Side-chain changes in a minibinder against a Brucella phage ABA sandwich domain-containing protein

A phenylalanine on a loop is the most distinctive residue of the site examined on this Brucella phage ABA sandwich domain-containing protein. Nearby lies a strand with an edge available for backbone pairing.

Target sequence: MTLIDRLSKLDGSNRRLDHEMHILFFVPDDKRDTVEWNHFGSYSWSPSPDHVMIDKVPAYTASVDAAIALAERVLPGWVFDNVGQDYEGFPGGYKSFGWTVEMVNGKRVQGQAPTLPMAICIAILRAKEVSHGE

Starting binder (66 residues): SDDDLKRVEVAIFDDDGDEIERFTIEVPKSIAARKNRKDLLEEVFDALEDEGVEDWGRMSLEIIID

Modelled complex:
Amino acid sequence: MTLIDRLSKLDGSNRRLDHEMHILFFVPDDKRDTVEWNHFGSYSWSPSPDHVMIDKVPAYTASVDAAIALAERVLPGWVFDNVGQDYEGFPGGYKSFGWTVEMVNGKRVQGQAPTLPMAICIAILRAKEVSHGE
Amino acid sequence: SDDDLKRVEVAIFDDDGDEIERFTIEVPKSIAARKNRKDLLEEVFDALEDEGVEDWGRMSLEIIID
């Protein structure tokens, strides 16, 4: 199950997903096998056998500022084209307000979620997928 | 003996990447081995609590196994 699939099933922020996104973007691919989850809800990783890092992970799914900062760090050339509340995309007309975020850089991706930071996170992950970063 | 101690350094960094605290613990060599990483981390976390670092879950840490 992809991070996008997991985010799309949540009604609110999730620290585990914040950490998993951070690993995806910031732990080198050849060091992903050193990632170990601890009992306190975070992870460690090792750049070398005698070093262990524990990263501070921003609250990407809870904070608009953190989500935007992530986009700026990992998606050079992408811009936010549209950000708004959108209940017109919800079937039946009985759902609460949701957020739609569109990002563009030659290609267009969309994130939609009950909260703005989660919509941004979904858009970021989709932009990564279309940017050849699977 | 085979119970030799290994020095483990812990550095704690704030949001700006500045080191705010550094300390050393000594652990049995067996605890420092890669296969026992979870046990090592528990010793480090206990030491952080003993040092009075209450927000360590919101901080970057570097752990150096000498």
């Amino acid at each position: 199950m992809t991070l996008i699939d997991r985010l799309s099933k949540l009604d609110g922020s999730n620290r585990r997903l914040d950490h998993e996104m951070h690993i995806l973007f910031f732990v080198p691919d050849d060091k992903r096998d050193t990632v170990e989850w601890n009992h306190f809800g975070s992870y460690s990783w090792s750049p070398s056998p005698d070093h262990v890092m524990i990263d501070k992970v921003p609250a990407y799914t809870a904070s608009v500022d953190a989500a935007i900062a992530l986009a700026e760090r990992v998606l050079p050339g992408w811009v936010f084209d549209n950000v708004g509340q959108d209940y017109e995309g919800f079937p039946g007309g009985y759902k609460s307000f949701g957020w739609t975020v569109e990002m563009v850089n030659g290609k267009r991706v969309q994130g939609q979620a009950p909260t703005l930071p989660m919509a941004i996170c979904i858009a970021i992950l989709r932009a990564k997928e279309v940017s050849h970063g699977e | 003996s085979d119970d030799d101690l290994k020095r483990v350094e812990v550095a704690i960094f704030d949001d700006d990447g500045d080191e705010i605290e550094r300390f050393t613990i000594e652990v049995p060599k067996s605890i420092a081995a890669r296969k026992n990483r979870k046990d090592l981390l528990e010793e480090v976390f206990d030491a952080l609590e003993d040092e009075g670092v209450e927000d360590w879950g919101r901080m970057s840490l570097e752990i150096i196994i000498d």

All structures were computed, and the effect of each change on binding was likewise calculated rather than measured.

In the starting model, the binder's third strand paired with the target's edge strand, joining Leu61, Ile63 and Ile65 to target Ile54, Val52 and Asp50, respectively. Binder Phe45 and Trp56 rested against the loop phenylalanine, Phe40. Each variant was compared with its parent, the best design up to that point. All mutations were in the binder.

Variant 1. Phe45→Asn replaced an aromatic residue in the second helix that lay against target Phe40 and Ile54. Binding was predicted to be about the same. Asn45 reached only Phe40, but binder Trp56 now touched Ile54, perhaps compensating for the missing ring. The starting design remained the parent.

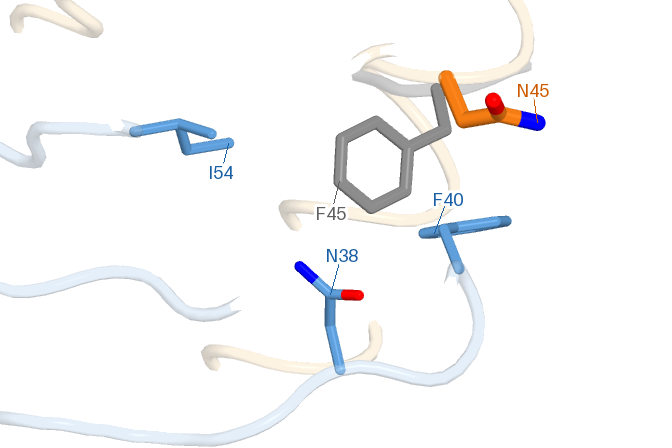
Phe45→Asn beside target Asn38, Phe40 and Ile54, with the old side chain gray, the new one orange and target residues blue. Each close-up shows one of several predicted models, with close polar atoms joined by dashes; the discussion ignores those that don't recur across predictions.

Variant 2. Leu61→Met altered a strand residue that met target Ile54 through both backbone and side chain. The calculation neither favored nor disfavored it, and it was not kept. Methionine, similarly sized and nonpolar, preserved both interactions. Binder Ser60 traded its hydrogen bond to the target Lys56 backbone for contact with Asp55.

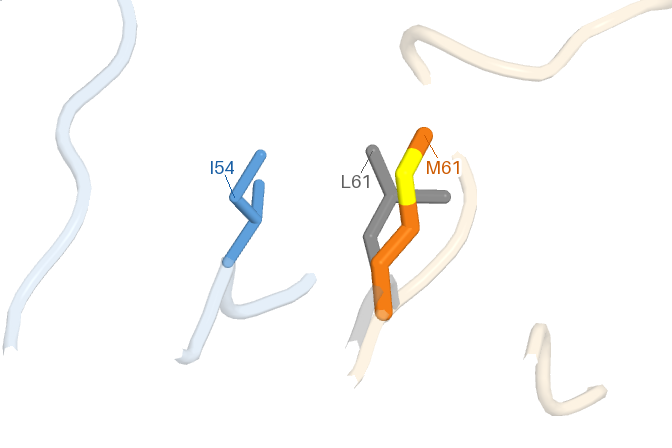
Leu61→Met with target Ile54.

Variant 3. Arg37→Thr was combined with Ile64→Ser. The loop arginine had touched target Glu36 and Val52 and hydrogen-bonded to Ser46, while Ile64 had rested on target His51. The pair was predicted to impair binding. Thr37 kept only Glu36, Ser64 merely grazed Asp50 and His51, and binder Glu62 lost its hydrogen bond to His51. Either shorter side chain could have been responsible.

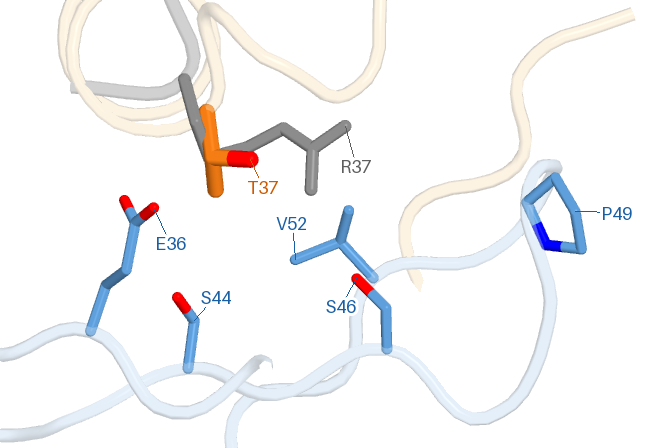
Arg37→Thr with target Glu36, Ser44, Ser46, Pro49 and Val52.

Variant 4. Leu61→Ser put a small polar residue in place of the leucine paired with target Ile54. The calculation disfavored this variant, and no reliable bound arrangement emerged. Since methionine had been tolerated, the position probably needed nonpolar bulk to support the strand pairing.

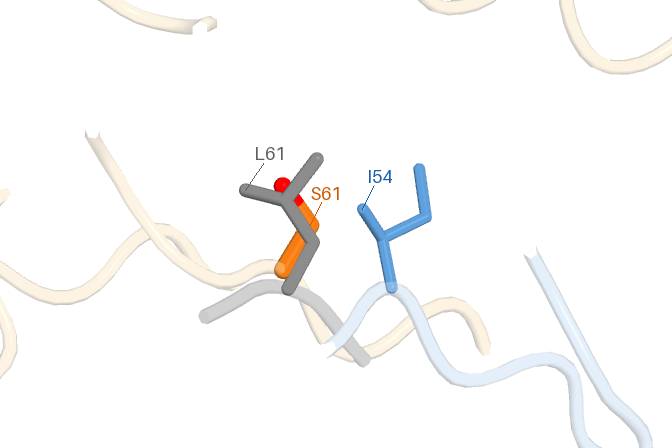
Leu61→Ser with target Ile54.

Variant 5. Leu41→Ile in the second helix accompanied Arg58→Asp in a loop. Leu41 had only brushed target Ser44, Val52 and Ile54, and Arg58 had been in marginal contact with target Lys56. Together the mutations were predicted to improve binding, and this variant became the parent. Both positions still touched the target lightly, with Ile41 also approaching Asn38, and binder Glu42 gained contact with target His39. A negative charge in place of a positive one near Lys56 may have helped, as may a better-fitting helix, but the effects were not separated.

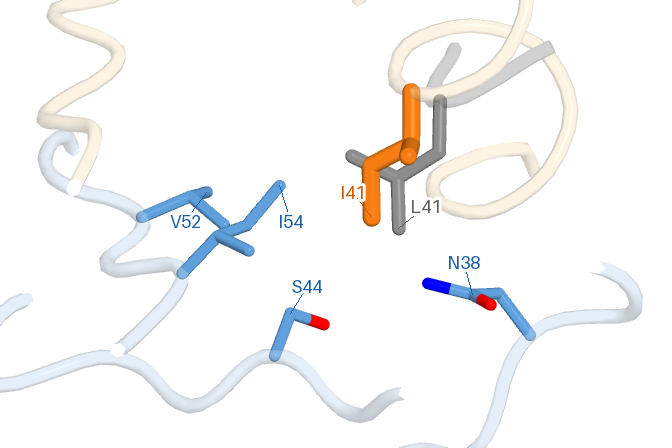
Leu41→Ile with target Asn38, Ser44, Val52 and Ile54.

Variant 6. Ile41→Leu restored the original residue at that light contact, while Ile63→Val shortened a strand residue that paired with and leaned on target Val52. Impaired binding was predicted. Val63 held the backbone pairing but lost the side-chain contact, and Leu41 no longer approached Asn38. Poorer coverage of Val52 was a plausible cause, although the reversion may also have contributed.

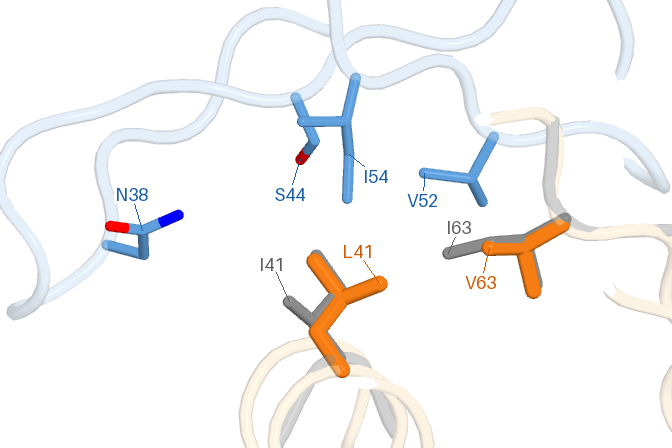
Ile63→Val and Ile41→Leu with target Asn38, Ser44, Val52 and Ile54.

Variant 7. Arg37→Leu was tested with Leu61→Met. In the parent, Arg37 hydrogen-bonded to target Ser46 and touched Val52, and Leu61 lay against Ile54. This combination was disfavored by the calculation. Leu37 retained Val52 but could not form the hydrogen bond, and this time Met61 kept only its backbone pairing. Methionine alone had been neutral in the earlier parent, so the loss of arginine was the likelier cause.

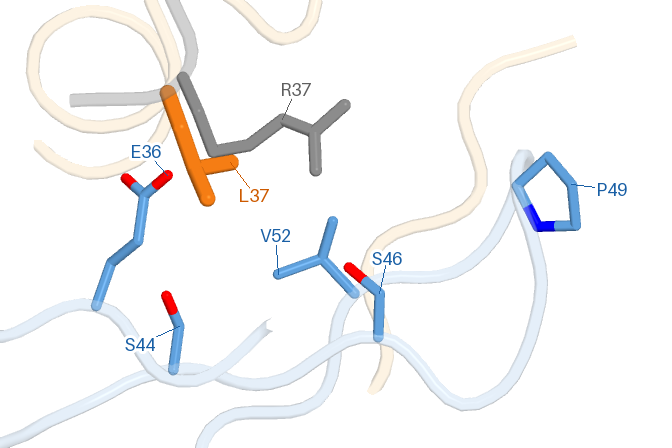
Arg37→Leu with target Glu36, Ser44, Ser46, Pro49 and Val52.

Variant 8. Asp15→Ser removed a loop carboxylate that lay against target Lys56 and formed a salt bridge with it. The mutation was predicted to impair binding. Ser15 made no persistent contact with the target, suggesting that the charge pair had been useful and that a short hydroxyl side chain could not replace it.

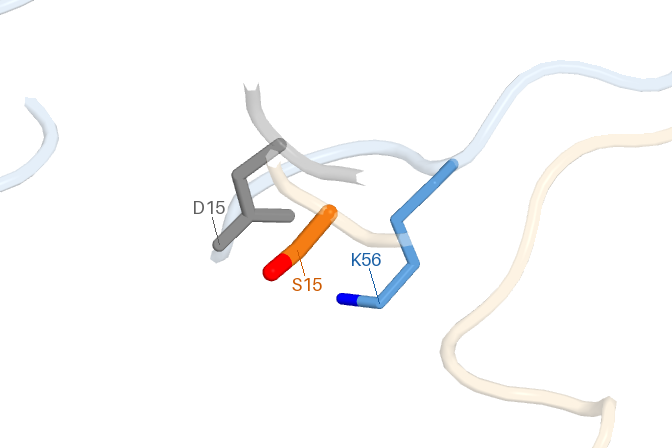
Asp15→Ser with target Lys56.

Variant 9. Ile12→Leu changed a first-strand residue with no steady target contact, and Leu61→Phe enlarged the partner of target Ile54. The calculation favored the parent over this variant. Phe61 preserved both the pairing and the side-chain contact, Leu12 stayed clear of the target, and binder Arg37 gained a hydrogen bond to the target Thr34 backbone. These contacts did not explain the result; either mutation might have strained the binder's own packing.

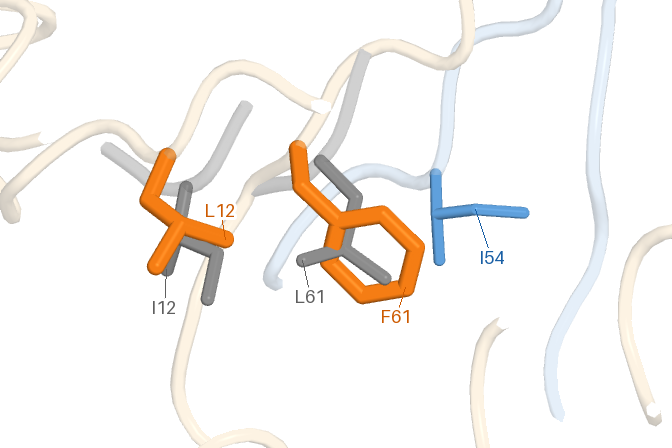
Leu61→Phe and Ile12→Leu with target Ile54.

Variant 10. Met59→Leu was paired with Glu62→Asp. Met59, in a loop, had skimmed target Ile54, Asp55 and Lys56, while Glu62 had hydrogen-bonded to target His51 and rested on Met53. Predicted binding was essentially unchanged, and the parent was retained. Asp62 kept both interactions and also lay against His51, so the shorter acid appeared sufficient. Leu59 remained peripheral, and binder Arg37 added hydrogen bonds to target Ser44 and the Thr34 backbone.

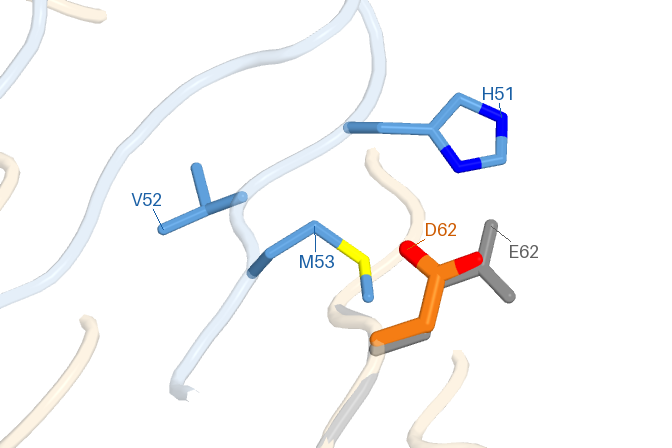
Glu62→Asp with target His51, Val52 and Met53.

Variant 11. Asp15→Thr and Phe45→Arg replaced the salt-bridge partner of target Lys56 and the ring against target Phe40 and Ile54. The calculation disfavored the double mutant. Thr15 touched Lys56 without a charge pair, and Arg45 reached only Phe40. Given the results for Ser15 and Asn45, the missing salt bridge was a likely cause, though a charge near the nonpolar patch could have added to the cost.

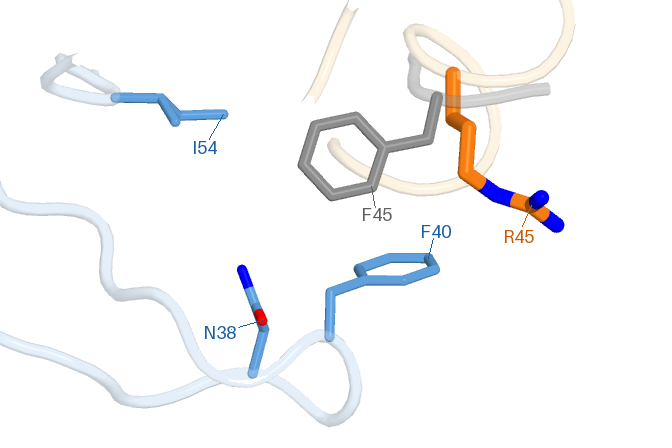
Phe45→Arg with target Asn38, Phe40 and Ile54.

Variant 12. Ile41→Tyr introduced a large ring where isoleucine had lightly touched target Asn38, Ser44, Val52 and Ile54. This was predicted to impair binding severely. Tyr41 hydrogen-bonded to Ser44 and pressed against Ser44 and Val52, but binder Ile63 lost its side-chain contact with Val52. The ring probably crowded the space beside the paired strands, outweighing the new hydrogen bond.

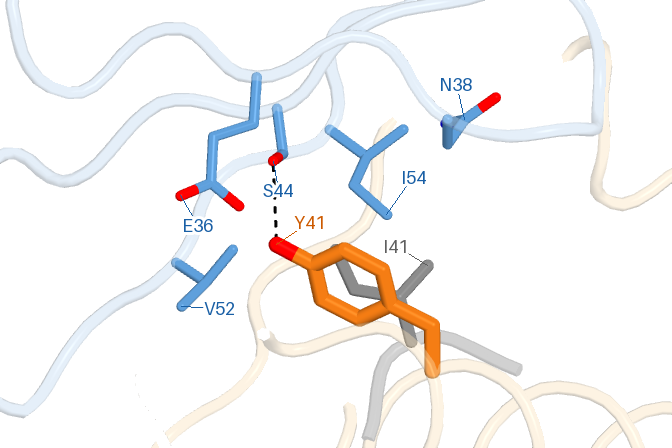
Ile41→Tyr with target Glu36, Asn38, Ser44, Val52 and Ile54.

Variant 13. Ile64→His and Ile65→Ser changed the end of the third strand, where Ile64 lay on target His51 and Ile65 paired with and rested against Asp50. The variant was disfavored by the calculation. His64 touched both target residues and hydrogen-bonded to Asp50, whereas Ser65 kept only the backbone pairing. Losing two β-branched, strand-favoring residues may have cost more than the polar contact supplied.

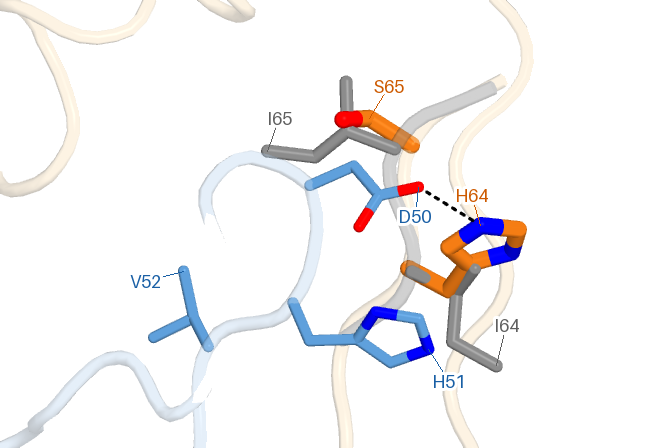
Ile64→His and Ile65→Ser with target Asp50, His51 and Val52.

Variant 14. Ile63→Tyr enlarged the residue that met target Val52 through backbone and side chain. The calculation strongly disfavored it. Tyr63 kept both interactions and also reached target Ile54, so lost contacts at this position were not the explanation. A bulky ring with a hydroxyl group may have fitted poorly in these nonpolar surroundings.

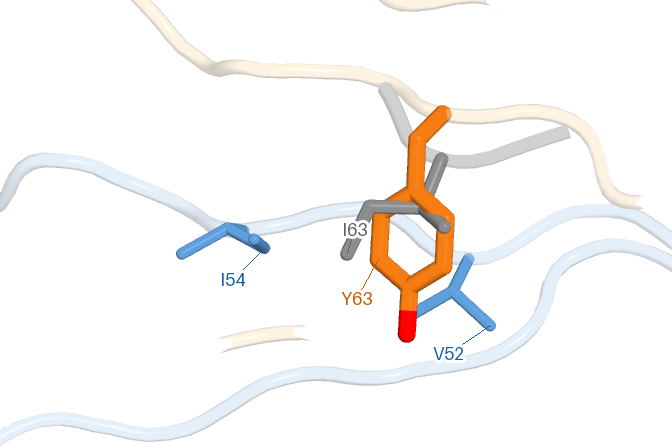
Ile63→Tyr with target Val52 and Ile54.

Variant 15. Arg34→Asp reversed the charge of a loop residue that formed a salt bridge with target Glu36. Little change in binding was predicted, and the mutation was not carried forward. Asp34 had no steady target contact. Binder Arg37 gave up target Ser46, but hydrogen-bonded through its own backbone to Glu36 and also bonded to the Pro49 backbone, which may have offset the lost salt bridge.

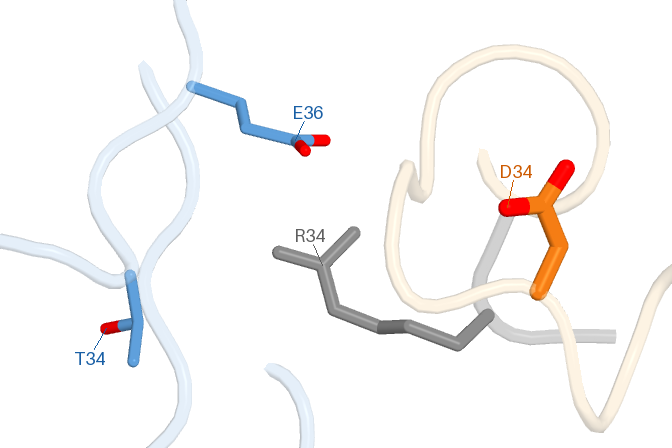
Arg34→Asp with target Thr34 and Glu36.

Variant 16. Asn36→Pro changed a loop residue that had made no lasting contact with the target. It was predicted to improve binding and was kept. Pro36 rested against target Glu36, and binder Arg37 again exchanged Ser46 for hydrogen bonds to Glu36 and the Pro49 backbone. Binder Asp58 settled against target Lys56, where Asp15 kept its salt bridge but no longer packed, and binder Glu42 left target His39. Because the same Arg37 switch had accompanied a neutral result in variant 15, the gain more likely came from proline's own contact or its stiffening of the loop.

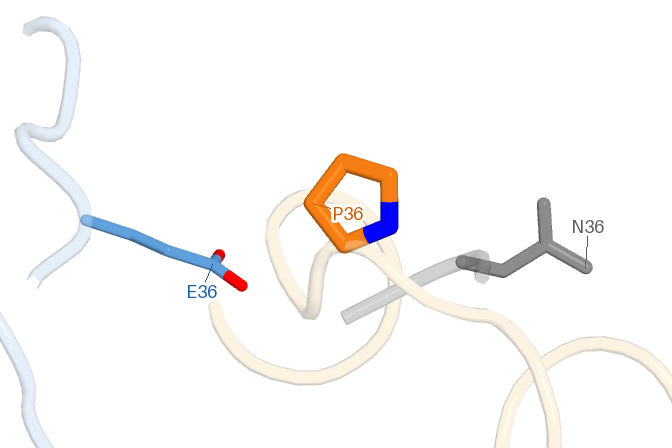
Asn36→Pro with target Glu36, the old binder superimposed on the new pose.

The best design overall was variant 16, which carried Asn36→Pro, Leu41→Ile and Arg58→Asp. The calculation favored it over the starting design by a wide margin and modelled its interface with confidence. In that model, Ile41 rested against target Val52 and Ile54.

Final binder: SDDDLKRVEVAIFDDDGDEIERFTIEVPKSIAARKPRKDLIEEVFDALEDEGVEDWGDMSLEIIID

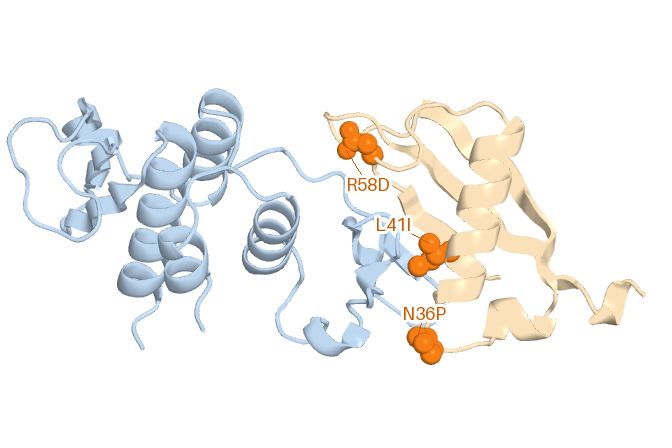
The final complex, with the target pale blue, the binder pale orange and side chains that differ from the start as orange spheres.

Overall, the predictions favored a binder strand paired with target Asp50, Val52 and Ile54 and backed by medium-sized nonpolar side chains: leucine or methionine at binder position 61 and isoleucine at 41 and 63. Isoleucine at 64 and 65 was also favored, though these were changed only in double mutants. Serine at 61 and especially tyrosine at 41 or 63 were substitutions to avoid, even where the tyrosine added contacts.

Around this core, the predictions favored aspartate at binder position 15 to meet target Lys56, and proline at 36 beside target Glu36. Aspartate at 58 and arginine at 37 were supported only by combined changes. Either acid appeared to serve at 62 against target His51, while the ring at 45 and the salt bridge from 34 could each be given up with little predicted cost.